The target is a bacterial protein containing a muconolactone isomerase domain, and the binder is a nanobody of 122 residues. The site spans two helical stretches of the target, together with neighbouring loops and strands.

Target sequence: MLVMGIFKLRKPAGMSDKEFYTVWQKESEAAMEAVRQGAIKAVWKAAGNPWVIAVIDVGSGDDIDHALQGLPIWRMGYQQMVESIEWIPLRPYENWAEDLKRLAAEAA

Starting nanobody: EVQLQASGGGFVQPGGSLRLSCAASGSISSLPFVGWFRQAPGKEREFVSAISTGRSGGSYYADSVKGRFTISRDNSKNTVYLQMNSLRAEDTATYYCAPYQIFKLPSEYDYWGQGTQVTVSS

The predicted pose of the binder on its target:
Amino acid sequence: MLVMGIFKLRKPAGMSDKEFYTVWQKESEAAMEAVRQGAIKAVWKAAGNPWVIAVIDVGSGDDIDHALQGLPIWRMGYQQMVESIEWIPLRPYENWAEDLKRLAAEAA
Amino acid sequence: EVQLQASGGGFVQPGGSLRLSCAASGSISSLPFVGWFRQAPGKEREFVSAISTGRSGGSYYADSVKGRFTISRDNSKNTVYLQMNSLRAEDTATYYCAPYQIFKLPSEYDYWGQGTQVTVSS
Repeated sequence: MLVMGIFKLRKPAGMSDKEFYTVWQKESEAAMEAVRQGAIKAVWKAAGNPWVIAVIDVGSGDDIDHALQGLPIWRMGYQQMVESIEWIPLRPYENWAEDLKRLAAEAA
Repeated sequence: EVQLQASGGGFVQPGGSLRLSCAASGSISSLPFVGWFRQAPGKEREFVSAISTGRSGGSYYADSVKGRFTISRDNSKNTVYLQMNSLRAEDTATYYCAPYQIFKLPSEYDYWGQGTQVTVSS
């Protein structure tokens, strides 16, 4: 199933810009590898905000937690850089379009 | 500790097929994922495919093998399979299976075990 993750990062008090961006750089390398491996379908840096938006393909919620454990932020112990993560399960829009044919017909 | 052993390699002509096996020494479901990697002489190891061993699991493929390779698992036999179809000369490599972790670079894996050689040549 496809899940959109919105990762909101924040530099913790006492952390330098250099350390913050160095860790994020390692995170970006892992993300780009995950794109090459097909685990990430798409990824963006939110313009003007320290957020990363990724659509990942997982089998279950178990896979989400296992994927998080693989992130450099988690493996290196920098979880405090993550202010929040919002997870939004997604459906292919064409599947919804098929449902709409039935729903429109039944609503009469 | 679950150990993984790759087998099933061989010599095949272009366009041919092979099925690789990755046998686990214990319960394969104790690993969240199992992955296949390959290394050709003089090249870095690269990701091929991975599969979740859970009840509802995803599978992942490198772009270079999509549509030609299929990964599957049989948890009752503690085995993961890689069905390789439409083989090309560039698929020639030693193939390895390993405990896979999403976001981990191929260069970050510590142990690979013995691989199985796949040679595609006319």

Numbering is sequential along each chain and follows no antibody scheme. All structures and outcomes here are computed, and none is measured by experiment.

At the start, the binder's CDR3 lies across the helices, with Phe103 among the target's Ala30, Ala34, Ile40, Ala67, Gly70 and Leu71, and Glu108 salt-bridged to the target's Arg75. CDR1 meets the target's Asp63 and His66, while the framework reaches its Gln37, Ala39 and Asp57. Each candidate makes replacements in the binder and is compared with the parent sequence, meaning the best design so far.

Following G58S and K104D, the target is predicted to be bound far more weakly than by the parent sequence. Gly58 in CDR2 has no steady contact, and Lys104 in CDR3 only grazes the target's Glu33 and Gln37. The candidate has no reliable pose. An aspartate near Glu33 could be repelled, but the two replacements cannot be judged separately.

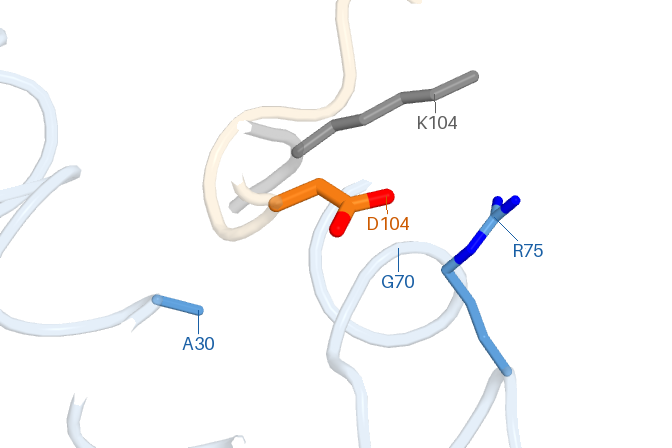
K104D beside the target's Ala30, Gly70 and Arg75, with the old side chain gray, the new one orange and target residues blue. Dashes in these pictures mark polar contacts in a single prediction; the description keeps to bonds found in a majority of the models.

When it comes to F103R, predicted binding gets much worse. Phe103 fills a largely nonpolar hollow between the target's helices, and with arginine the model finds no convincing complex. Burying a charge among alanines, isoleucine and leucine is probably costly.

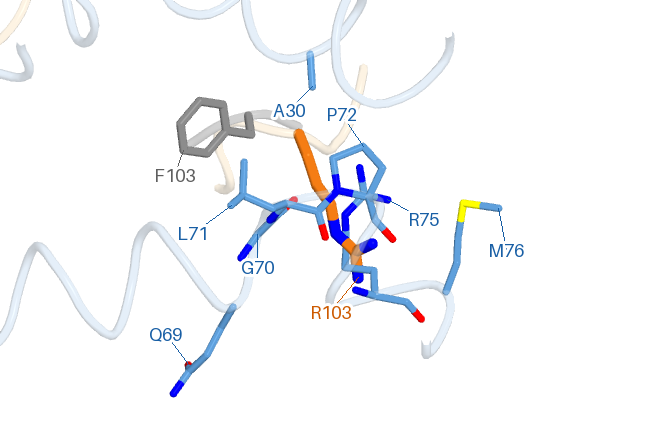
F103R laid onto the parent's pose, with target residues including Ala30, Gly70, Leu71 and Arg75.

Modelled binding by the S52Y and I102V candidate trails that of the parent sequence. Ser52 in CDR2 makes no lasting contact, while Ile102 in CDR3 rests on the target's Ala67. Tyrosine adds bulk and valine removes a little, but the new pose is too uncertain to show which matters.

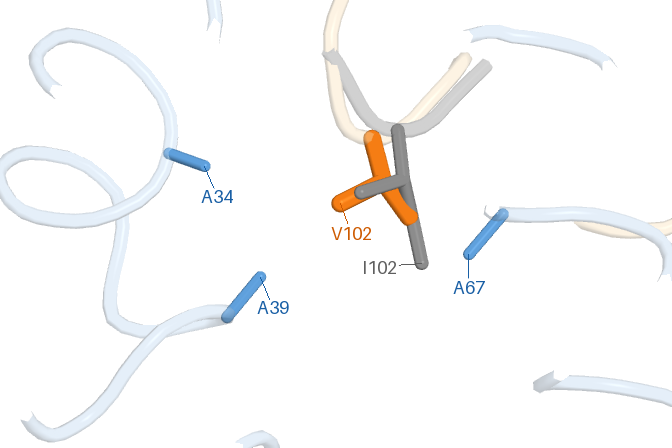
I102V with the target's Ala34, Ala39 and Ala67.

The model says L105D greatly weakens the interface. Leu105 in CDR3 lies against the target's Glu33, with Glu29 nearby. No dependable pose emerges, though a carboxylate would plausibly be repelled by this acidic face of the helix.

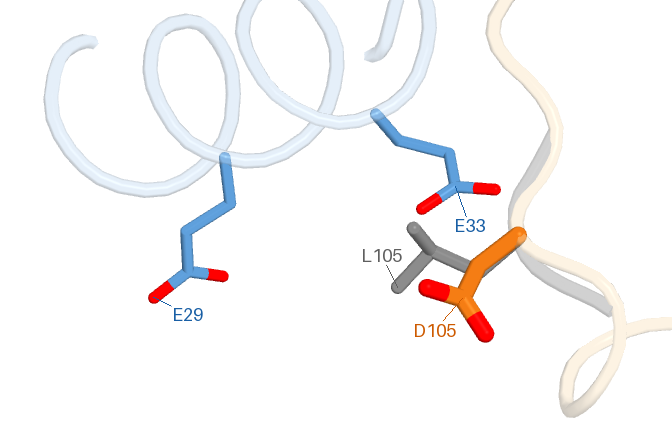
L105D with the target's Glu29 and Glu33.

F103L is expected to make the nanobody a much looser binder. Leucine keeps the nonpolar character of Phe103, yet the candidate does not dock convincingly. This suggests that the hollow needs the size or flat shape of the ring as well as its hydrophobicity.

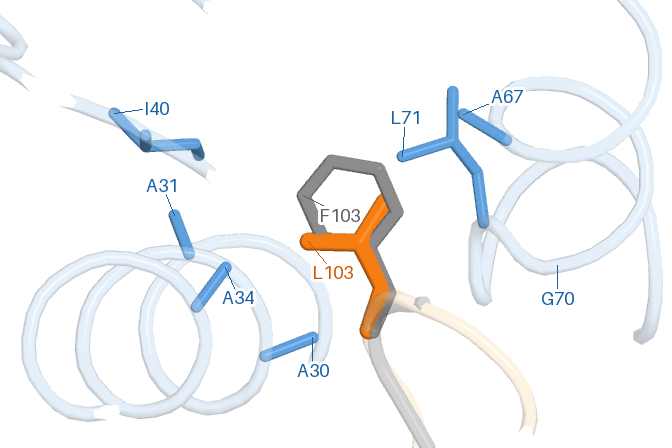
F103L among the target's Ala30, Ala31, Ala34, Ile40, Ala67, Gly70 and Leu71.

From what the model says, F33R sharply diminishes binding. Phe33 in CDR1 leans on the target's Asp63. Arginine might seem a natural partner for that acid, but no trustworthy pose results, so the ring may provide packing or loop support that a flexible side chain cannot.

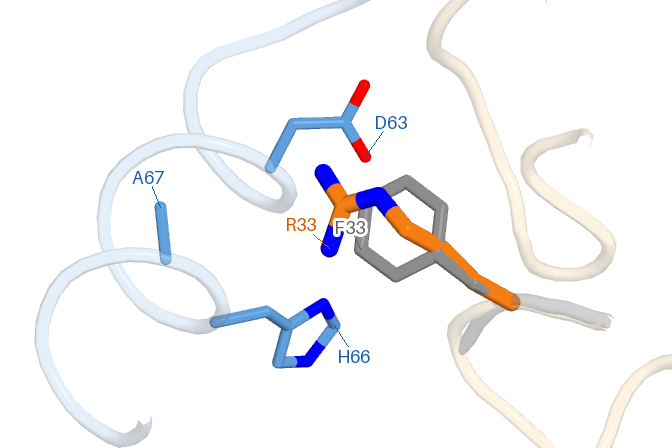
F33R laid onto the parent's pose, with the target's Asp63, His66 and Ala67.

Following G58H, the target is predicted to be bound better than by the parent sequence. Where glycine has no stable contact, His58 hydrogen-bonds to the target's Asp57 and lies along Asp57, Val58 and Gly59. A ring that can both pack and donate a hydrogen bond seems well suited to this acidic strand end. The candidate becomes the parent sequence.

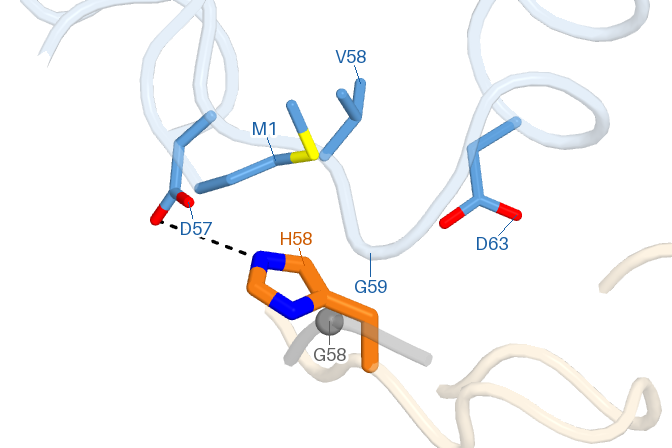
G58H with the target's Met1, Asp57, Val58, Gly59 and Asp63.

With F103Y, predicted binding gets much worse. Tyr103 keeps the current parent's contacts with the target's Ala30, Ala34, Ile40, Ala67 and Leu71, and also touches Gly70. Those contacts do not explain the loss. The added hydroxyl may crowd the hollow or be buried without a partner.

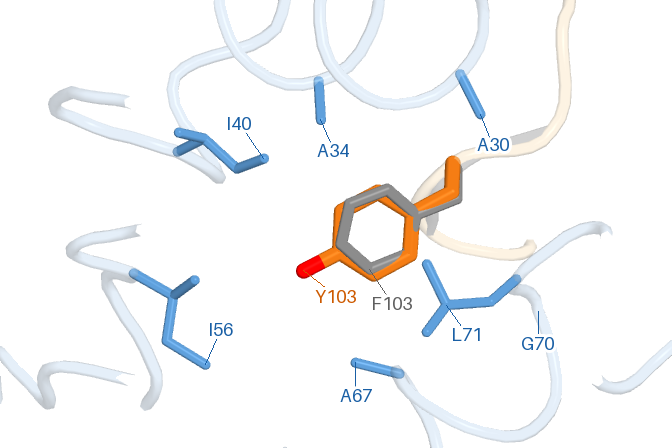
F103Y among target residues including Ala30, Ala34, Ile40, Ile56, Ala67 and Leu71.

Computed binding by the F33Q candidate falls short of the parent's. Gln33 gives up the packing on the target's Asp63 and instead touches and hydrogen-bonds to His66. The binder's Arg55 also gains a salt bridge to the target's Asp62, and its Gln101 a hydrogen bond to the His66 backbone. These polar gains apparently do not make up for the ring, consistent with F33R.

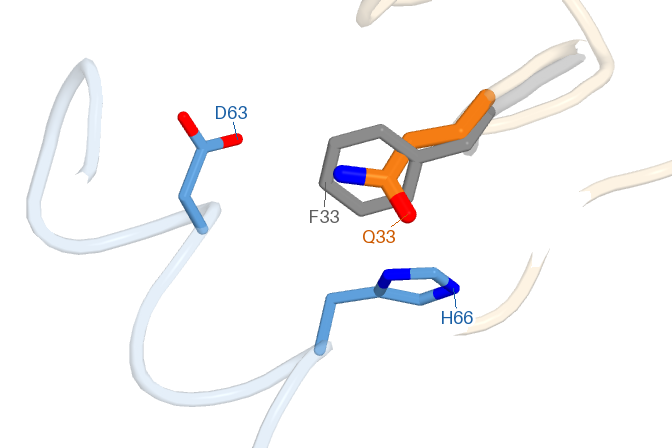
F33Q with the target's Asp63 and His66.

The model says F103T severely weakens the interface. Thr103 hydrogen-bonds to the backbone of the target's Gly70 and Leu71 and still touches Leu71, but loses Ala30, Ala34, Ile40 and Ala67. A small polar side chain presumably leaves too much of the hollow empty.

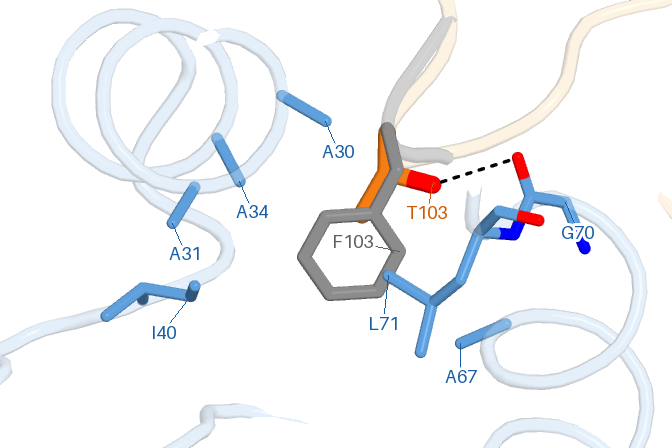
F103T with target residues including Ala30, Ala34, Ile40, Ala67, Gly70 and Leu71.

Together, Y100F and L105K are expected to make the nanobody a tighter binder. Phe100 in CDR3 still rests on the target's Gln37 without the tyrosine's hydrogen bond, and the backbone of the binder's Phe103 now bonds to Gln37. Lys105 loses leucine's contact with the target's Ala30, stays against Glu33 and forms a salt bridge with Glu29, while the binder's Pro106 slips away from Glu33. A positive charge on this acidic helix fits the L105D result, although neither replacement is tested alone. Both join G58H in the parent sequence.

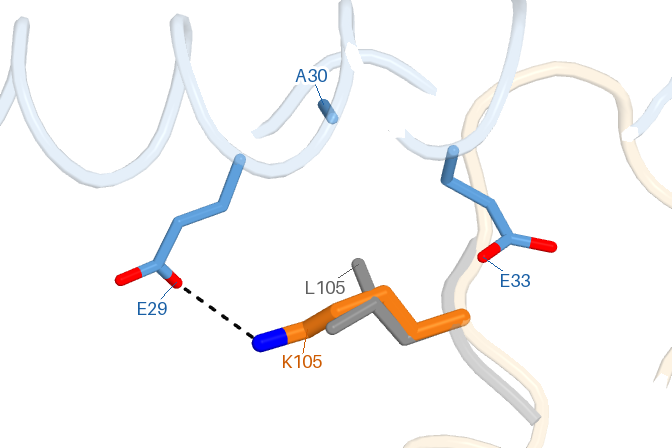
L105K with the target's Glu29, Ala30 and Glu33.

From what the model says, F103Y with P106F greatly diminishes binding. In the parent, Phe103 occupies the hollow and Pro106 only brushes the target's Glu33, whereas the candidate cannot be placed with confidence. F103Y is already damaging alone in an earlier parent, so the effect of exchanging the rigid proline remains unknown.

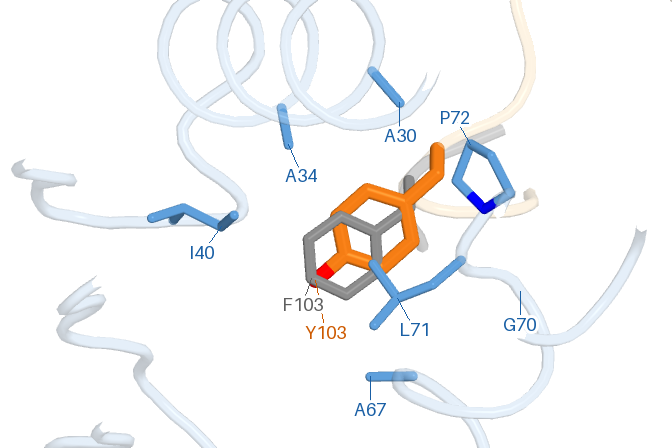
F103Y with target residues including Ala30, Ala34, Ile40, Ala67, Leu71 and Pro72.

Following S56H and I102S, the target is predicted to be bound far less well. Ser56 in CDR2 sits against the target's Gly59, which His56 hardly reaches. Ser102 loses the contact with the target's Ala67 and makes a backbone-to-backbone hydrogen bond with Ala34. The binder also loses the Phe103 backbone bond to Gln37 and the salt bridges from Lys105 to Glu29 and Glu108 to Arg75. CDR3 appears to shift, though either replacement could be responsible.

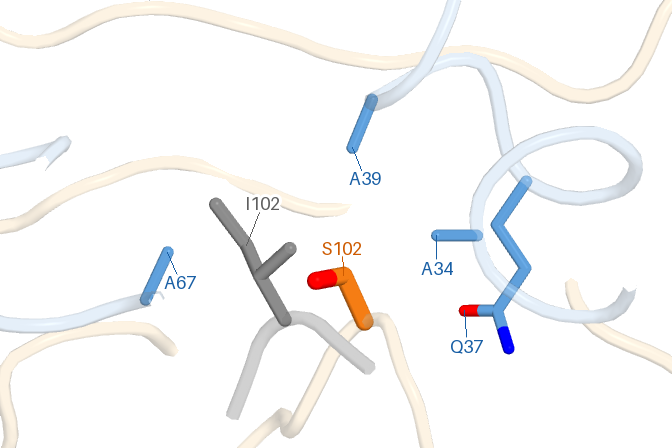
I102S with the target's Ala34, Gln37, Ala39 and Ala67.

When it comes to K105Y, predicted binding gets worse. Tyr105 lies on the target's Glu29 and Glu33 and hydrogen-bonds to the Glu29 backbone and to Arg36, while the binder's Phe103 picks up Ala31 and Gly70. The salt bridge is gone, however, suggesting that complementary charge is worth more here than extra contact.

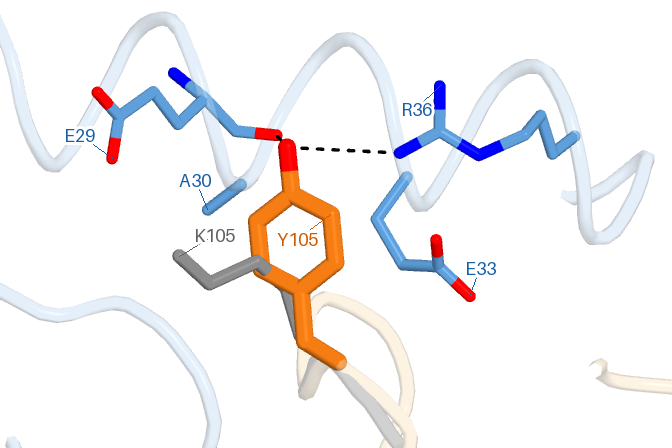
K105Y with the target's Glu29, Ala30, Glu33 and Arg36.

Modelled binding by the I102H candidate lags far behind the parent's. His102 touches the target's Ala67 as isoleucine does, and the binder's Phe103 gains Gly70, so the contacts leave the drop unexplained. A polar ring may be a poor match for this small nonpolar patch.

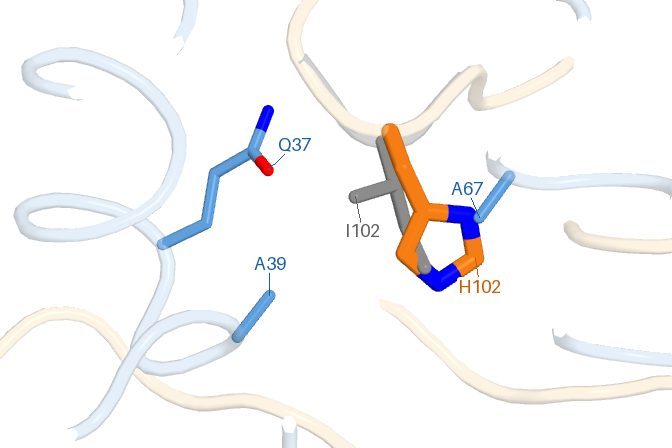
I102H with the target's Gln37, Ala39 and Ala67.

The model says P32M with I102V greatly weakens the interface. Met32 in CDR1 keeps proline's contact with the target's His66. Val102 leaves Ala67 and bonds through its backbone to Gln37, and the binder's Ser52 gains a hydrogen bond to Asp63. Phe103 gains Gly70 but loses Ile40 and its own bond to Gln37, and the binder's Glu108 parts from Arg75. A shorter side chain at 102 may unseat CDR3, but I102V is never tested alone, and losing the proline could also matter.

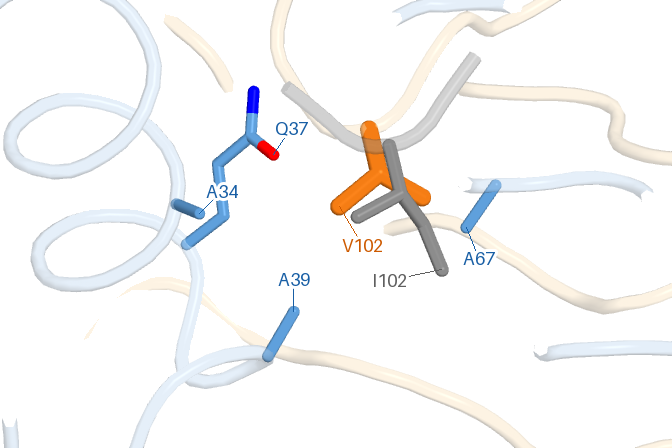
I102V with the target's Ala34, Gln37, Ala39 and Ala67.

The best design overall carries G58H, Y100F and L105K. It has a confidently modelled interface and is predicted to bind far better than the starting nanobody.

Final sequence: EVQLQASGGGFVQPGGSLRLSCAASGSISSLPFVGWFRQAPGKEREFVSAISTGRSGHSYYADSVKGRFTISRDNSKNTVYLQMNSLRAEDTATYYCAPFQIFKKPSEYDYWGQGTQVTVSS

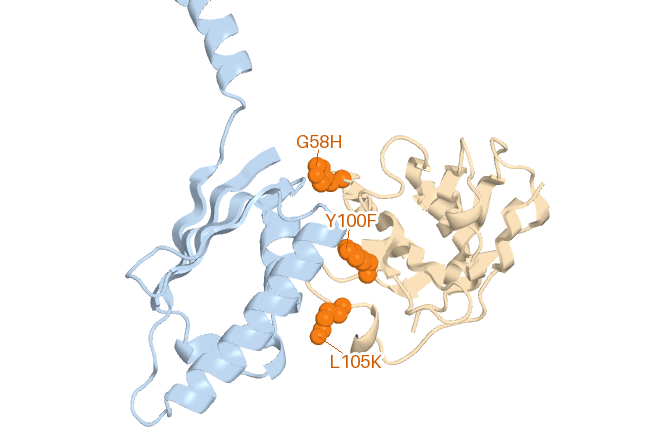
The final complex, with the target pale blue, the binder pale orange and the side chains that differ from the start as orange spheres.

For this target, the predictions favor phenylalanine at binder position 103, filling the hollow formed by the target's Ala30, Ala34, Ile40, Ala67 and Leu71. Leucine, threonine, arginine and even tyrosine all fare far worse. They also favor keeping Ile102 against the target's Ala67 and Phe33 against its Asp63, although the evidence at 102 comes mostly from paired replacements.

Around that core, the predictions favor side chains that complement the target's acids: histidine at 58 for Asp57, and lysine at 105 for Glu29 and Glu33. Phenylalanine at 100, supported only in combination with Lys105, covers the target's Gln37, which bonds to the binder's backbone at 103 and 104. The binder's Tyr60 against Ala39 and Asp57, and its Glu108 paired with Arg75, persist from the start but are untested. The changes to avoid are an acid at 105, probably one at 104, and any trade of nonpolar packing at 33, 102 or 103 for polar side chains, even when new hydrogen bonds appear.